Fitting an antibody to the tRNA-binding domain of methionine–tRNA ligase

A surface that mixes lysines, arginines and asparagines with leucines and methionines poses an awkward chemical problem. A binder has to cover the greasy patches while giving the polar groups beside them partners to replace the water they lose. The target here, the tRNA-binding domain of Helicobacter pylori methionine–tRNA ligase, has such a surface.

Target sequence: DFKKVEIKVGLIKEAQRIEKSNKLLRLKVDLGENRLRQIISGIALDYEPESLVGQMVCVVANLKPAKLMGEMSEGMILAVRDNDNLALISPTREKIAGSLIS

Starting antibody Fv: VH: QVQLVQSGAEVKKPGASVKVSCKASGYTFTSYIMHWVRQAPGQGLEWMGYIFLLMGLTKYAQNFQDRVTMTRDTSISTAYMELSRLRSDDTAVYYCAREFQTAGGDELDYWGQGTTVTVSS VL: DIVMSQSPSSLSASVGDRVTITCKSSQSLLNSRSGKNYLAWYQQKPGKSPKLLIYWASKRESGVPDRFSGSGSGTDFTLTISSLQPEDFATYYCQQAGIYSTFGQGTKLEIK

Here is the predicted structure of the unmutated complex.
């Protein structure tokens, strides 16, 4: 049996640049789990960390943790790239962190 | 030992596509970003783009945006670059190169041996 | 795109000479947060892939001989070989490595 991909709404609570990378951000994301998940995302060239705090995003939440350039990541932030323009995917209305996306 | 071994030379006609492979060994493949750079005969280096090998997110140079596709197969530690609608001026050596993590930018520490692609009628 | 201009396009020199290659960028390569210039230098010998020599404008990569040095900041950068050796005859490229990487057109260094 294939495990179903689970996509949830996340609220970015913290965002920081990673010292050894100009491409990666370390995000702390609330998925309604009574803890923050660390998620490493390749969006540092497209977003300033300060602009991300308080933003809602869509997160693939049931991936196995993996390292990206020495940093552990517990999920993947969904994004769309059209030519040179990257945009994060967000609900059009405010939703509760951890809400399942179907 | 870190190694990047690329597929062999290709001869193609205008309008065709080419897919070059780059097999990595000696390090954790998905922890890195892979770049592709080409070099036309007698010319300099031209950056084509990169791919995050873990998640597959790509960034392409503007003049390749509509013709290049970079992918990977993590199960065999192999990156791919496909260039479509080939023209004679796409004749070049195509390199894969691993991003140098110490510097934190697009610096490239290990390079494949290069794959010669010749586009001629 | 950030345009990288190298000079000279080629030069001839003898073993033991001091040579200087310059690279200019159309925009500053200094990142104010890190204090680093995202400028790298590569050496390429005929039929071989490029080799990283210098990053952050002045930091030598491991295994690169001390005769190679880089300097500069902002938009103006220099690669210097203090005493040219036979194995240094090659083409040298600068790279802006900050965003949408671009390379200079290269400087071919030939034996006189």
């Amino acid at each position: 049996d294939f495990k179903k991909v689970e996509i949830k709404v996340g609220l970015i609570k913290e965002a920081q640049r990673i010292e050894k990378s100009n491409k990666l951000l370390r995000l702390k994301v609330d998925l309604g789990e009574n803890r923050l998940r660390q998620i490493i995302s390749g969006i540092a060239l497209d977003y300033e960390p300060e602009s991300l705090v308080g933003q809602m995003v869509c997160v693939v939440a049931n991936l196995k943790p993996a390292k990206l350039m020495g940093e552990m990541s517990e999920g993947m932030i969904l994004a769309v790239r059209d030519n040179d323009n990257l945009a994060l995917i967000s609900p059009t209305r405010e939703k509760i962190a951890g809400s399942l996306i179907s | 030992q870190v190694q990047l071994v690329q597929s062999g030379a290709e001869v193609k006609k205008p309008g065709a596509s080419v897919k070059v492979s780059c097999k990595a060994s000696g390090y954790t493949f998905t922890s890195y970003i892979m770049h592709w750079v080409r070099q036309a005969p007698g010319q300099g280096l031209e950056w084509m783009g990169y791919i995050f090998l873990l998640m597959g997110l790509t960034k392409y140079a503007q003049n390749f945006q509509d013709r290049v596709t970079m992918t990977r197969d993590t199960s065999i530690s192999t990156a791919y670059m496909e260039l479509s609608r080939l023209r004679s001026d796409d004749t070049a050596v195509y390199y894969c190169a691993r991003e140098f993590q110490t510097a934190g930018g697009d610096e490239l520490d290990y390079w494949g041996q290069g794959t010669t692609v010749t586009v001629s009628s | 795109d950030i345009v990288m201009s190298q000079s000279p396009s080629s030069l001839s020199a003898s073993v033991g000479d001091r040579v200087t290659i310059t690279c200019k960028s159309s925009q500053s390569l200094l990142n104010s947060r890190s204090g680093k210039n995202y400028l790298a230098w590569y050496q390429q010998k005929p039929g071989k892939s490029p080799k990283l020599l210098i990053y952050w404008a002045s930091k030598r990569e491991s295994g690169v001989p001390d005769r190679f040095s880089g300097s500069g900041s902002g938009t103006d950068f220099t690669l210097t070989i203090s005493s040219l050796q036979p194995e240094d005859f090659a083409t040298y490229y600068c790279q802006q490595a900050g965003i949408y990487s671009t390379f200079g057109q290269g400087t071919k260094l030939e034996i006189k």

The prefixes H: and L: mark the antibody's heavy and light chains, and residues without a prefix belong to the target. Numbering runs sequentially along each chain, not by an antibody scheme. Nothing here is measured in a lab: the structures are predicted, and each effect is judged from a computed score for the interface. Each mutant is made from, and compared with, the best design so far.

The first mutant changes H:leucine 57 to phenylalanine in CDR-H2, where the leucine rests against Gly42 and Leu86. It is predicted to bind worse and is dropped. No reliable pose emerges, but the ring may be too bulky so near the target's backbone.

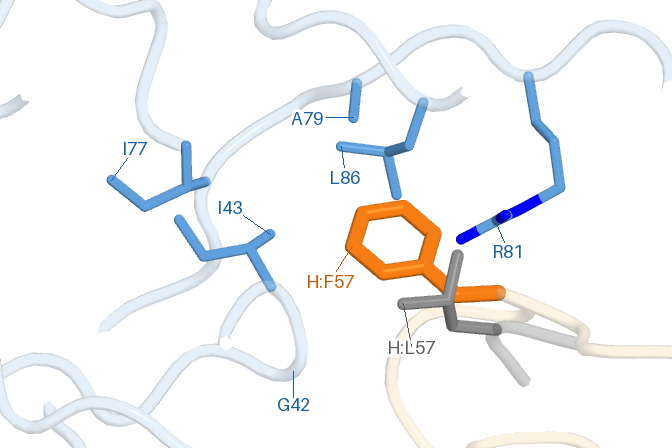
H:leucine 57 (gray) to phenylalanine (orange), with target residues including Gly42, Arg81 and Leu86 in blue. Here and below, any dashes link polar atoms that lie close in one sampled model; the description keeps to bonds found in a majority of the models.

Changing H:leucine 57 to isoleucine alters the same contact with Gly42 and Leu86. This mutant is inferior by the score, and its pose is uncertain. The two side chains are equally large and similarly greasy, so the position of the branch probably matters. Leucine stays.

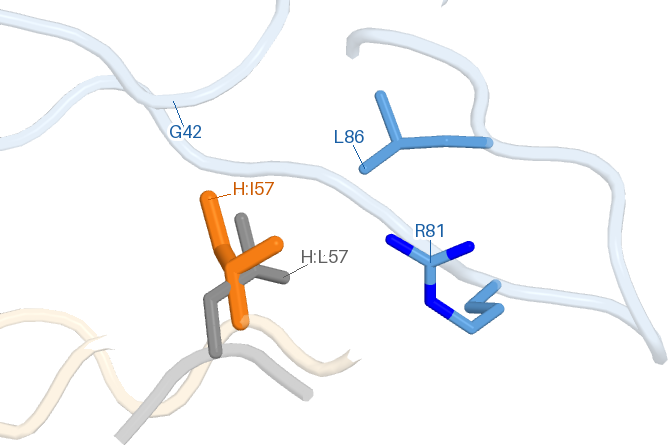
H:leucine 57 to isoleucine, beside Gly42, Arg81 and Leu86.

In the same loop, H:phenylalanine 52 to methionine replaces a ring that lies against Lys23, Leu24 and Gly42. The mutation is predicted to be harmful and is discarded. There is no dependable structure to inspect, though a flexible chain may cover these residues less well than a flat ring.

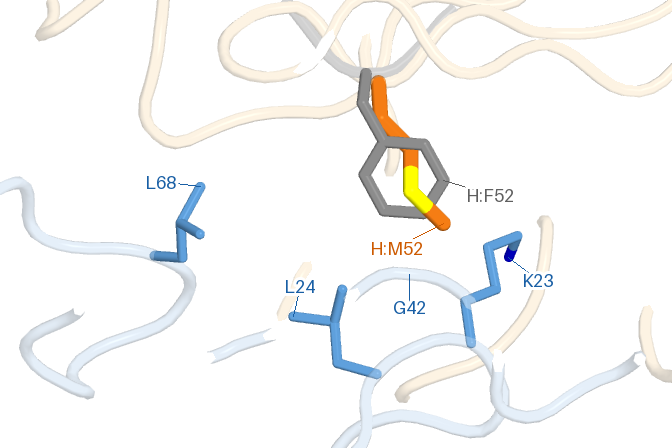
H:phenylalanine 52 to methionine, near Lys23, Leu24 and Gly42.

Also in CDR-H2, H:leucine 54 to phenylalanine changes the side chain that meets Ala66 and Leu68. The mutant is predicted to bind better and becomes the best design so far. The ring has the same partners, so it probably covers this nonpolar stretch of strand more fully.

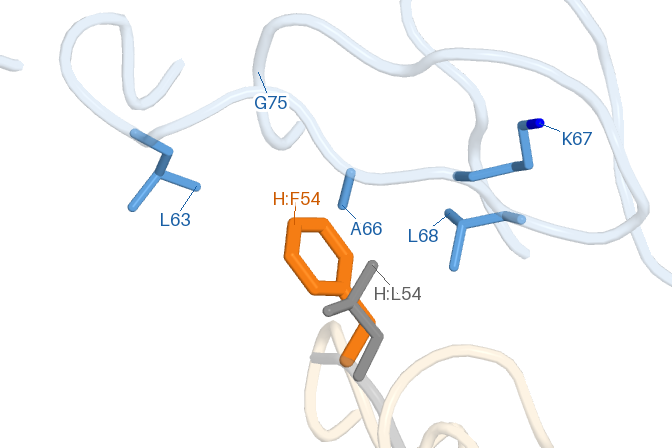
H:leucine 54 to phenylalanine, with Ala66, Lys67 and Leu68.

In CDR-H3, H:glycine 104 to glutamine adds a side chain where the antibody's backbone hydrogen-bonds to Asn22, including to its backbone. The result is far inferior by the score, so glycine stays. The complex cannot be modelled confidently, but such close pairing may need glycine's small size or its unusual backbone angles.

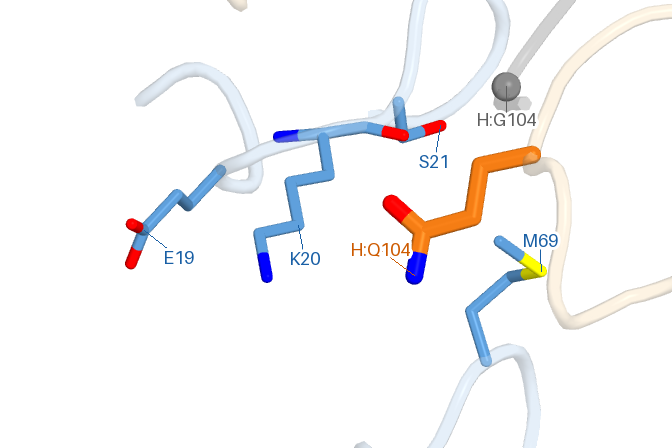
H:glycine 104 to glutamine, near Glu19, Lys20, Ser21 and Met69.

The next mutant takes L:arginine 33 to tyrosine in CDR-L1. This arginine lies against the target's Arg17, although both are positively charged. Binding is predicted to be much worse, and the mutation is dropped. With no trustworthy pose, one can only infer that arginine's reach and flexibility outweigh any repulsion.

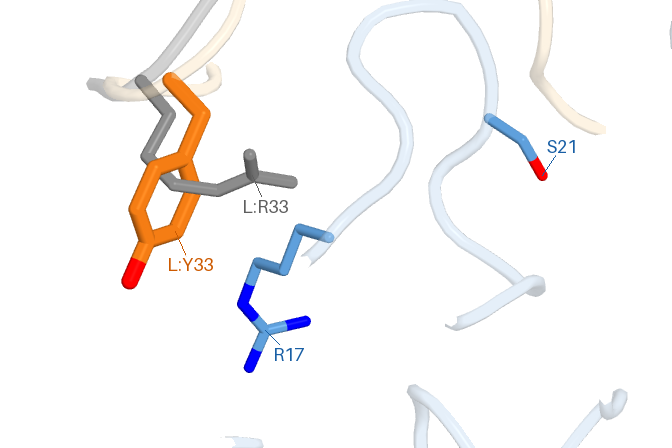
L:arginine 33 to tyrosine, beside Arg17 and Ser21.

Back in CDR-H2, H:phenylalanine 54 to histidine exchanges the ring covering Ala66 and Leu68. The mutant is predicted to bind worse, and phenylalanine remains. Its placement is unresolved, but histidine is smaller and more polar, which suggests that this patch rewards nonpolar area more than a ring as such.

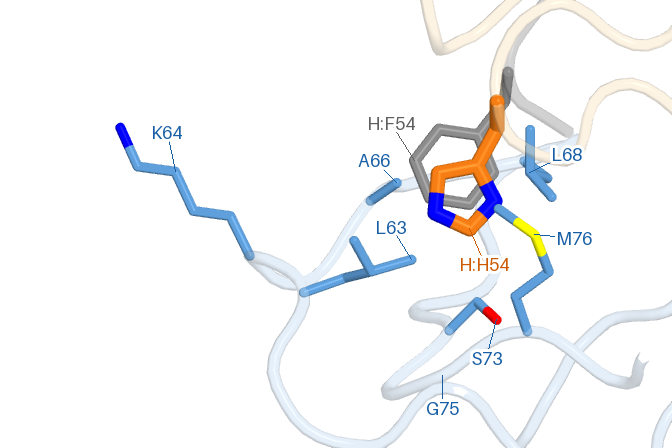
H:phenylalanine 54 to histidine, among Leu63, Ala66, Leu68 and Met76.

Changing L:serine 34 to asparagine alters a CDR-L1 residue with no consistent target contact. The mutation is predicted to be helpful and is carried forward. The asparagine only grazes Asn22, while H:Met55 gains contact with Gly42. A small shift in how the antibody sits is possible, but the local contacts do not explain the gain.

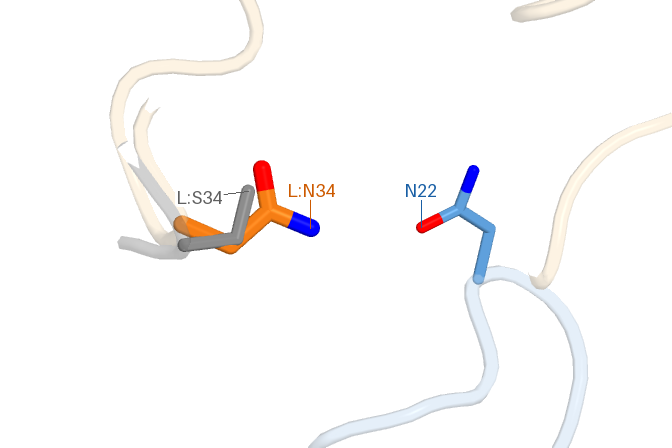
L:serine 34 to asparagine, near Asn22.

Further along CDR-L1, L:tyrosine 38 to asparagine replaces a ring that leans on Asn22. This mutant is inferior by the score and is set aside. The shorter side chain scarcely reaches Asn22, and a new hydrogen bond from L:Asn31 to that residue apparently fails to make up for the lost packing.

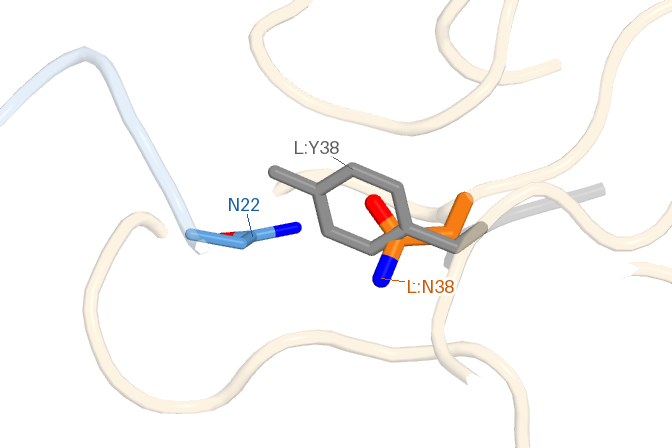
L:tyrosine 38 to asparagine, beside Asn22.

Next, H:phenylalanine 52 to proline revisits the contact with Lys23, Leu24 and Gly42. The mutation is predicted to be very harmful and is rejected. No convincing pose is found. Like methionine, proline gives up the aromatic face, and it may also distort the backbone of CDR-H2.

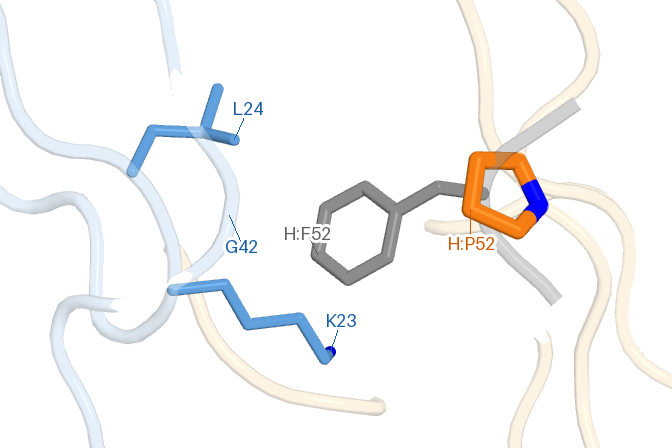
H:phenylalanine 52 to proline, with Lys23, Leu24 and Gly42.

In CDR-H1, H:serine 31 to leucine changes a residue that hydrogen-bonds to the backbone of Lys67. The mutant is predicted to bind far worse, so serine stays. The new arrangement is uncertain, but leucine's side chain cannot make that bond and may crowd the target strand.

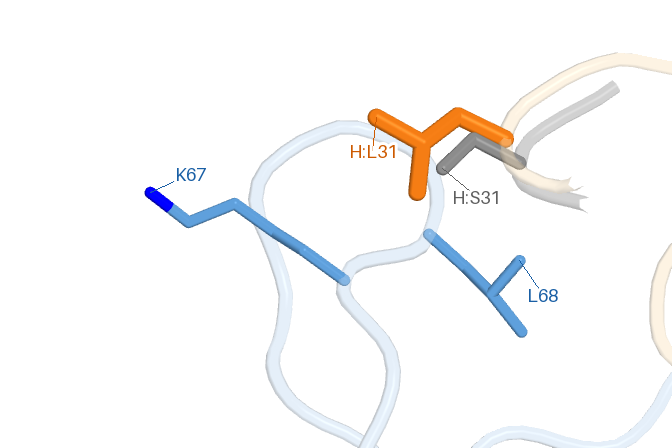
H:serine 31 to leucine, next to Lys67 and Leu68.

Another mutant takes L:arginine 33 to tryptophan. In the best design so far, the arginine lies against Arg17 and also forms a salt bridge with Glu48. By the score the mutant is far inferior, and it is dropped. Its pose is unreliable, but tryptophan and tyrosine together suggest that a neutral ring cannot stand in for this long, charged side chain.

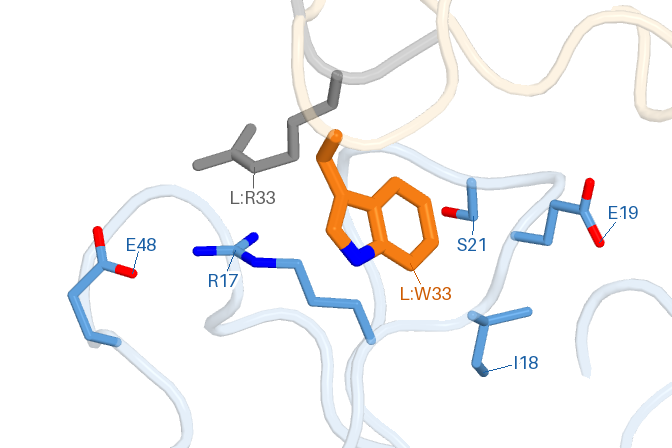
L:arginine 33 to tryptophan, near Arg17, Ser21 and Glu48.

In CDR-L3, L:glycine 98 to leucine enlarges a residue that just brushes Asn22. The mutant is superior by the score and becomes the best design so far. Leucine itself hardly touches Asn22 either. Elsewhere, L:Asn31 gains a hydrogen bond to Asn22 and L:Tyr100 settles against Leu45, while H:Met55 loses its contact with Gly42. The benefit is probably indirect, through the positioning of the light-chain loops.

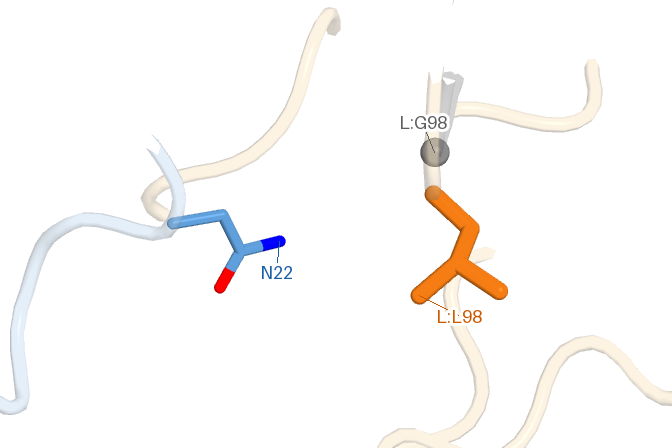
L:glycine 98 to leucine, near Asn22.

Changing H:alanine 103 to glutamate puts a charge at a CDR-H3 position with no regular target contact. This is predicted to be strongly harmful, and alanine is retained. No clear pose results, and the contacts offer no explanation. The larger, charged side chain might disturb the loop beside H:Gly104.

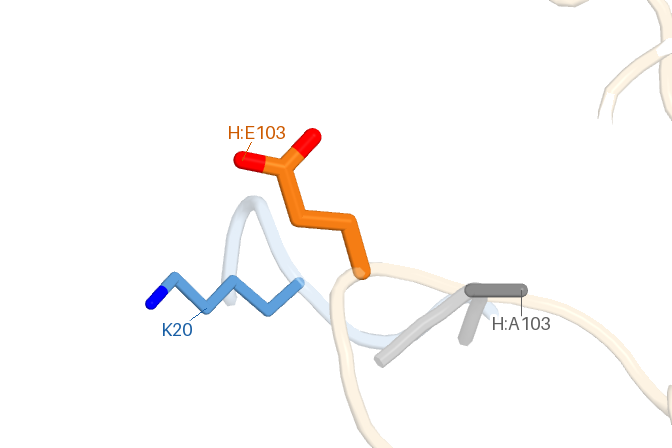
H:alanine 103 to glutamate, near Lys20.

With H:serine 31 to aspartate, the residue bonded to the backbone of Lys67 changes again. The mutant is predicted to bind worse and is not kept. Aspartate makes only glancing contact with Lys67, Leu68 and Met69, and the hydrogen bond is gone. Since both a greasy and an acidic replacement lose, the small hydroxyl is probably what suits this spot.

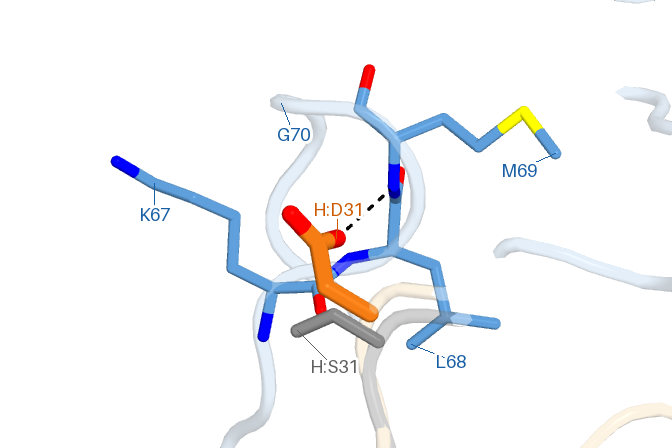
H:serine 31 to aspartate, beside Lys67, Leu68 and Met69.

The mutation of L:tyrosine 38 to asparagine now recurs in the design carrying L:Leu98, where the ring still rests on Asn22. It is inferior by the score, and tyrosine stays. This time the asparagine hydrogen-bonds to Asn22, as does the backbone of L:Leu98, but L:Arg33 loses its salt bridge with Glu48. In both settings, added hydrogen bonds seem a poor trade for the ring's packing.

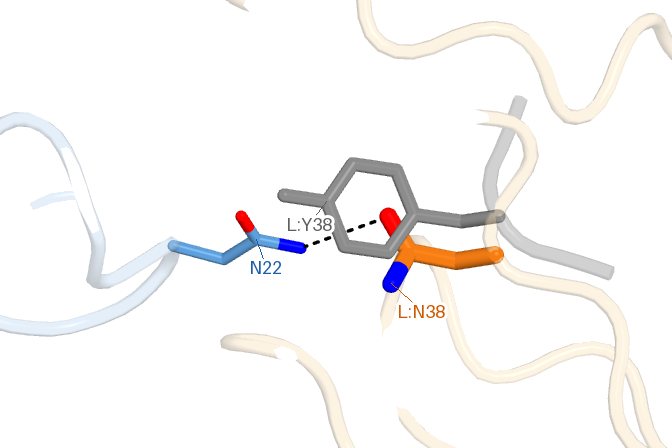
L:tyrosine 38 to asparagine, shown with Asn22.

The best design overall carries H:leucine 54 to phenylalanine, L:serine 34 to asparagine and L:glycine 98 to leucine. It is predicted to bind far better than the start, and its interface is modelled with moderate confidence.

Final sequence: VH: QVQLVQSGAEVKKPGASVKVSCKASGYTFTSYIMHWVRQAPGQGLEWMGYIFLFMGLTKYAQNFQDRVTMTRDTSISTAYMELSRLRSDDTAVYYCAREFQTAGGDELDYWGQGTTVTVSS VL: DIVMSQSPSSLSASVGDRVTITCKSSQSLLNSRNGKNYLAWYQQKPGKSPKLLIYWASKRESGVPDRFSGSGSGTDFTLTISSLQPEDFATYYCQQALIYSTFGQGTKLEIK

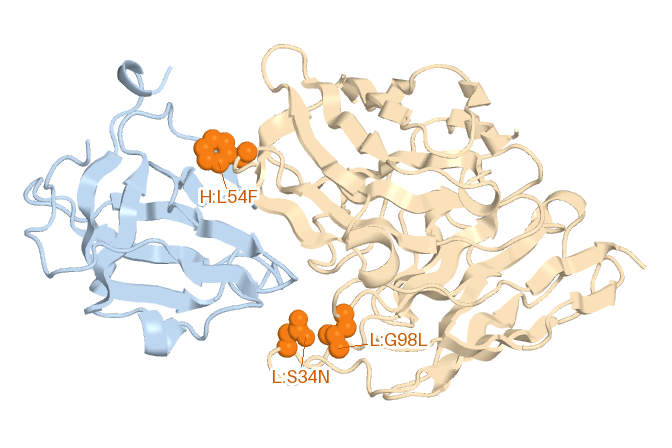
The whole final complex, with the target in pale blue, the antibody in pale orange and the side chains that differ from the start as orange spheres.

The predictions favor a binder that surrounds the target's loop at Asn22 and Lys23. The lysine is flanked by H:Ile33, H:Tyr50 and H:Phe52, while H:Glu99 and H:Asp106 answer its charge and the backbone of H:Gly105 hydrogen-bonds to it. Of these, only H:52 is varied here, and it prefers its aromatic ring. Around Asn22, the favored arrangement has glycine at H:104 for backbone pairing, tyrosine at L:38 for packing and a hydrogen bond from L:Asn31.

On the nonpolar patches, the predictions favor a broad hydrophobic ring at H:54 over Ala66 and Leu68, and leucine's particular shape at H:57 against Gly42 and Leu86. They also favor a small hydroxyl at H:31 for the Lys67 backbone and arginine at L:33 within reach of Glu48. Asparagine at L:34 and leucine at L:98 are predicted to help despite little direct contact. The changes they disfavor are trading packed rings for smaller or more flexible residues, replacing the polar contacts at H:31 and L:33 with greasy or aromatic bulk, and putting long polar side chains at H:103 or H:104.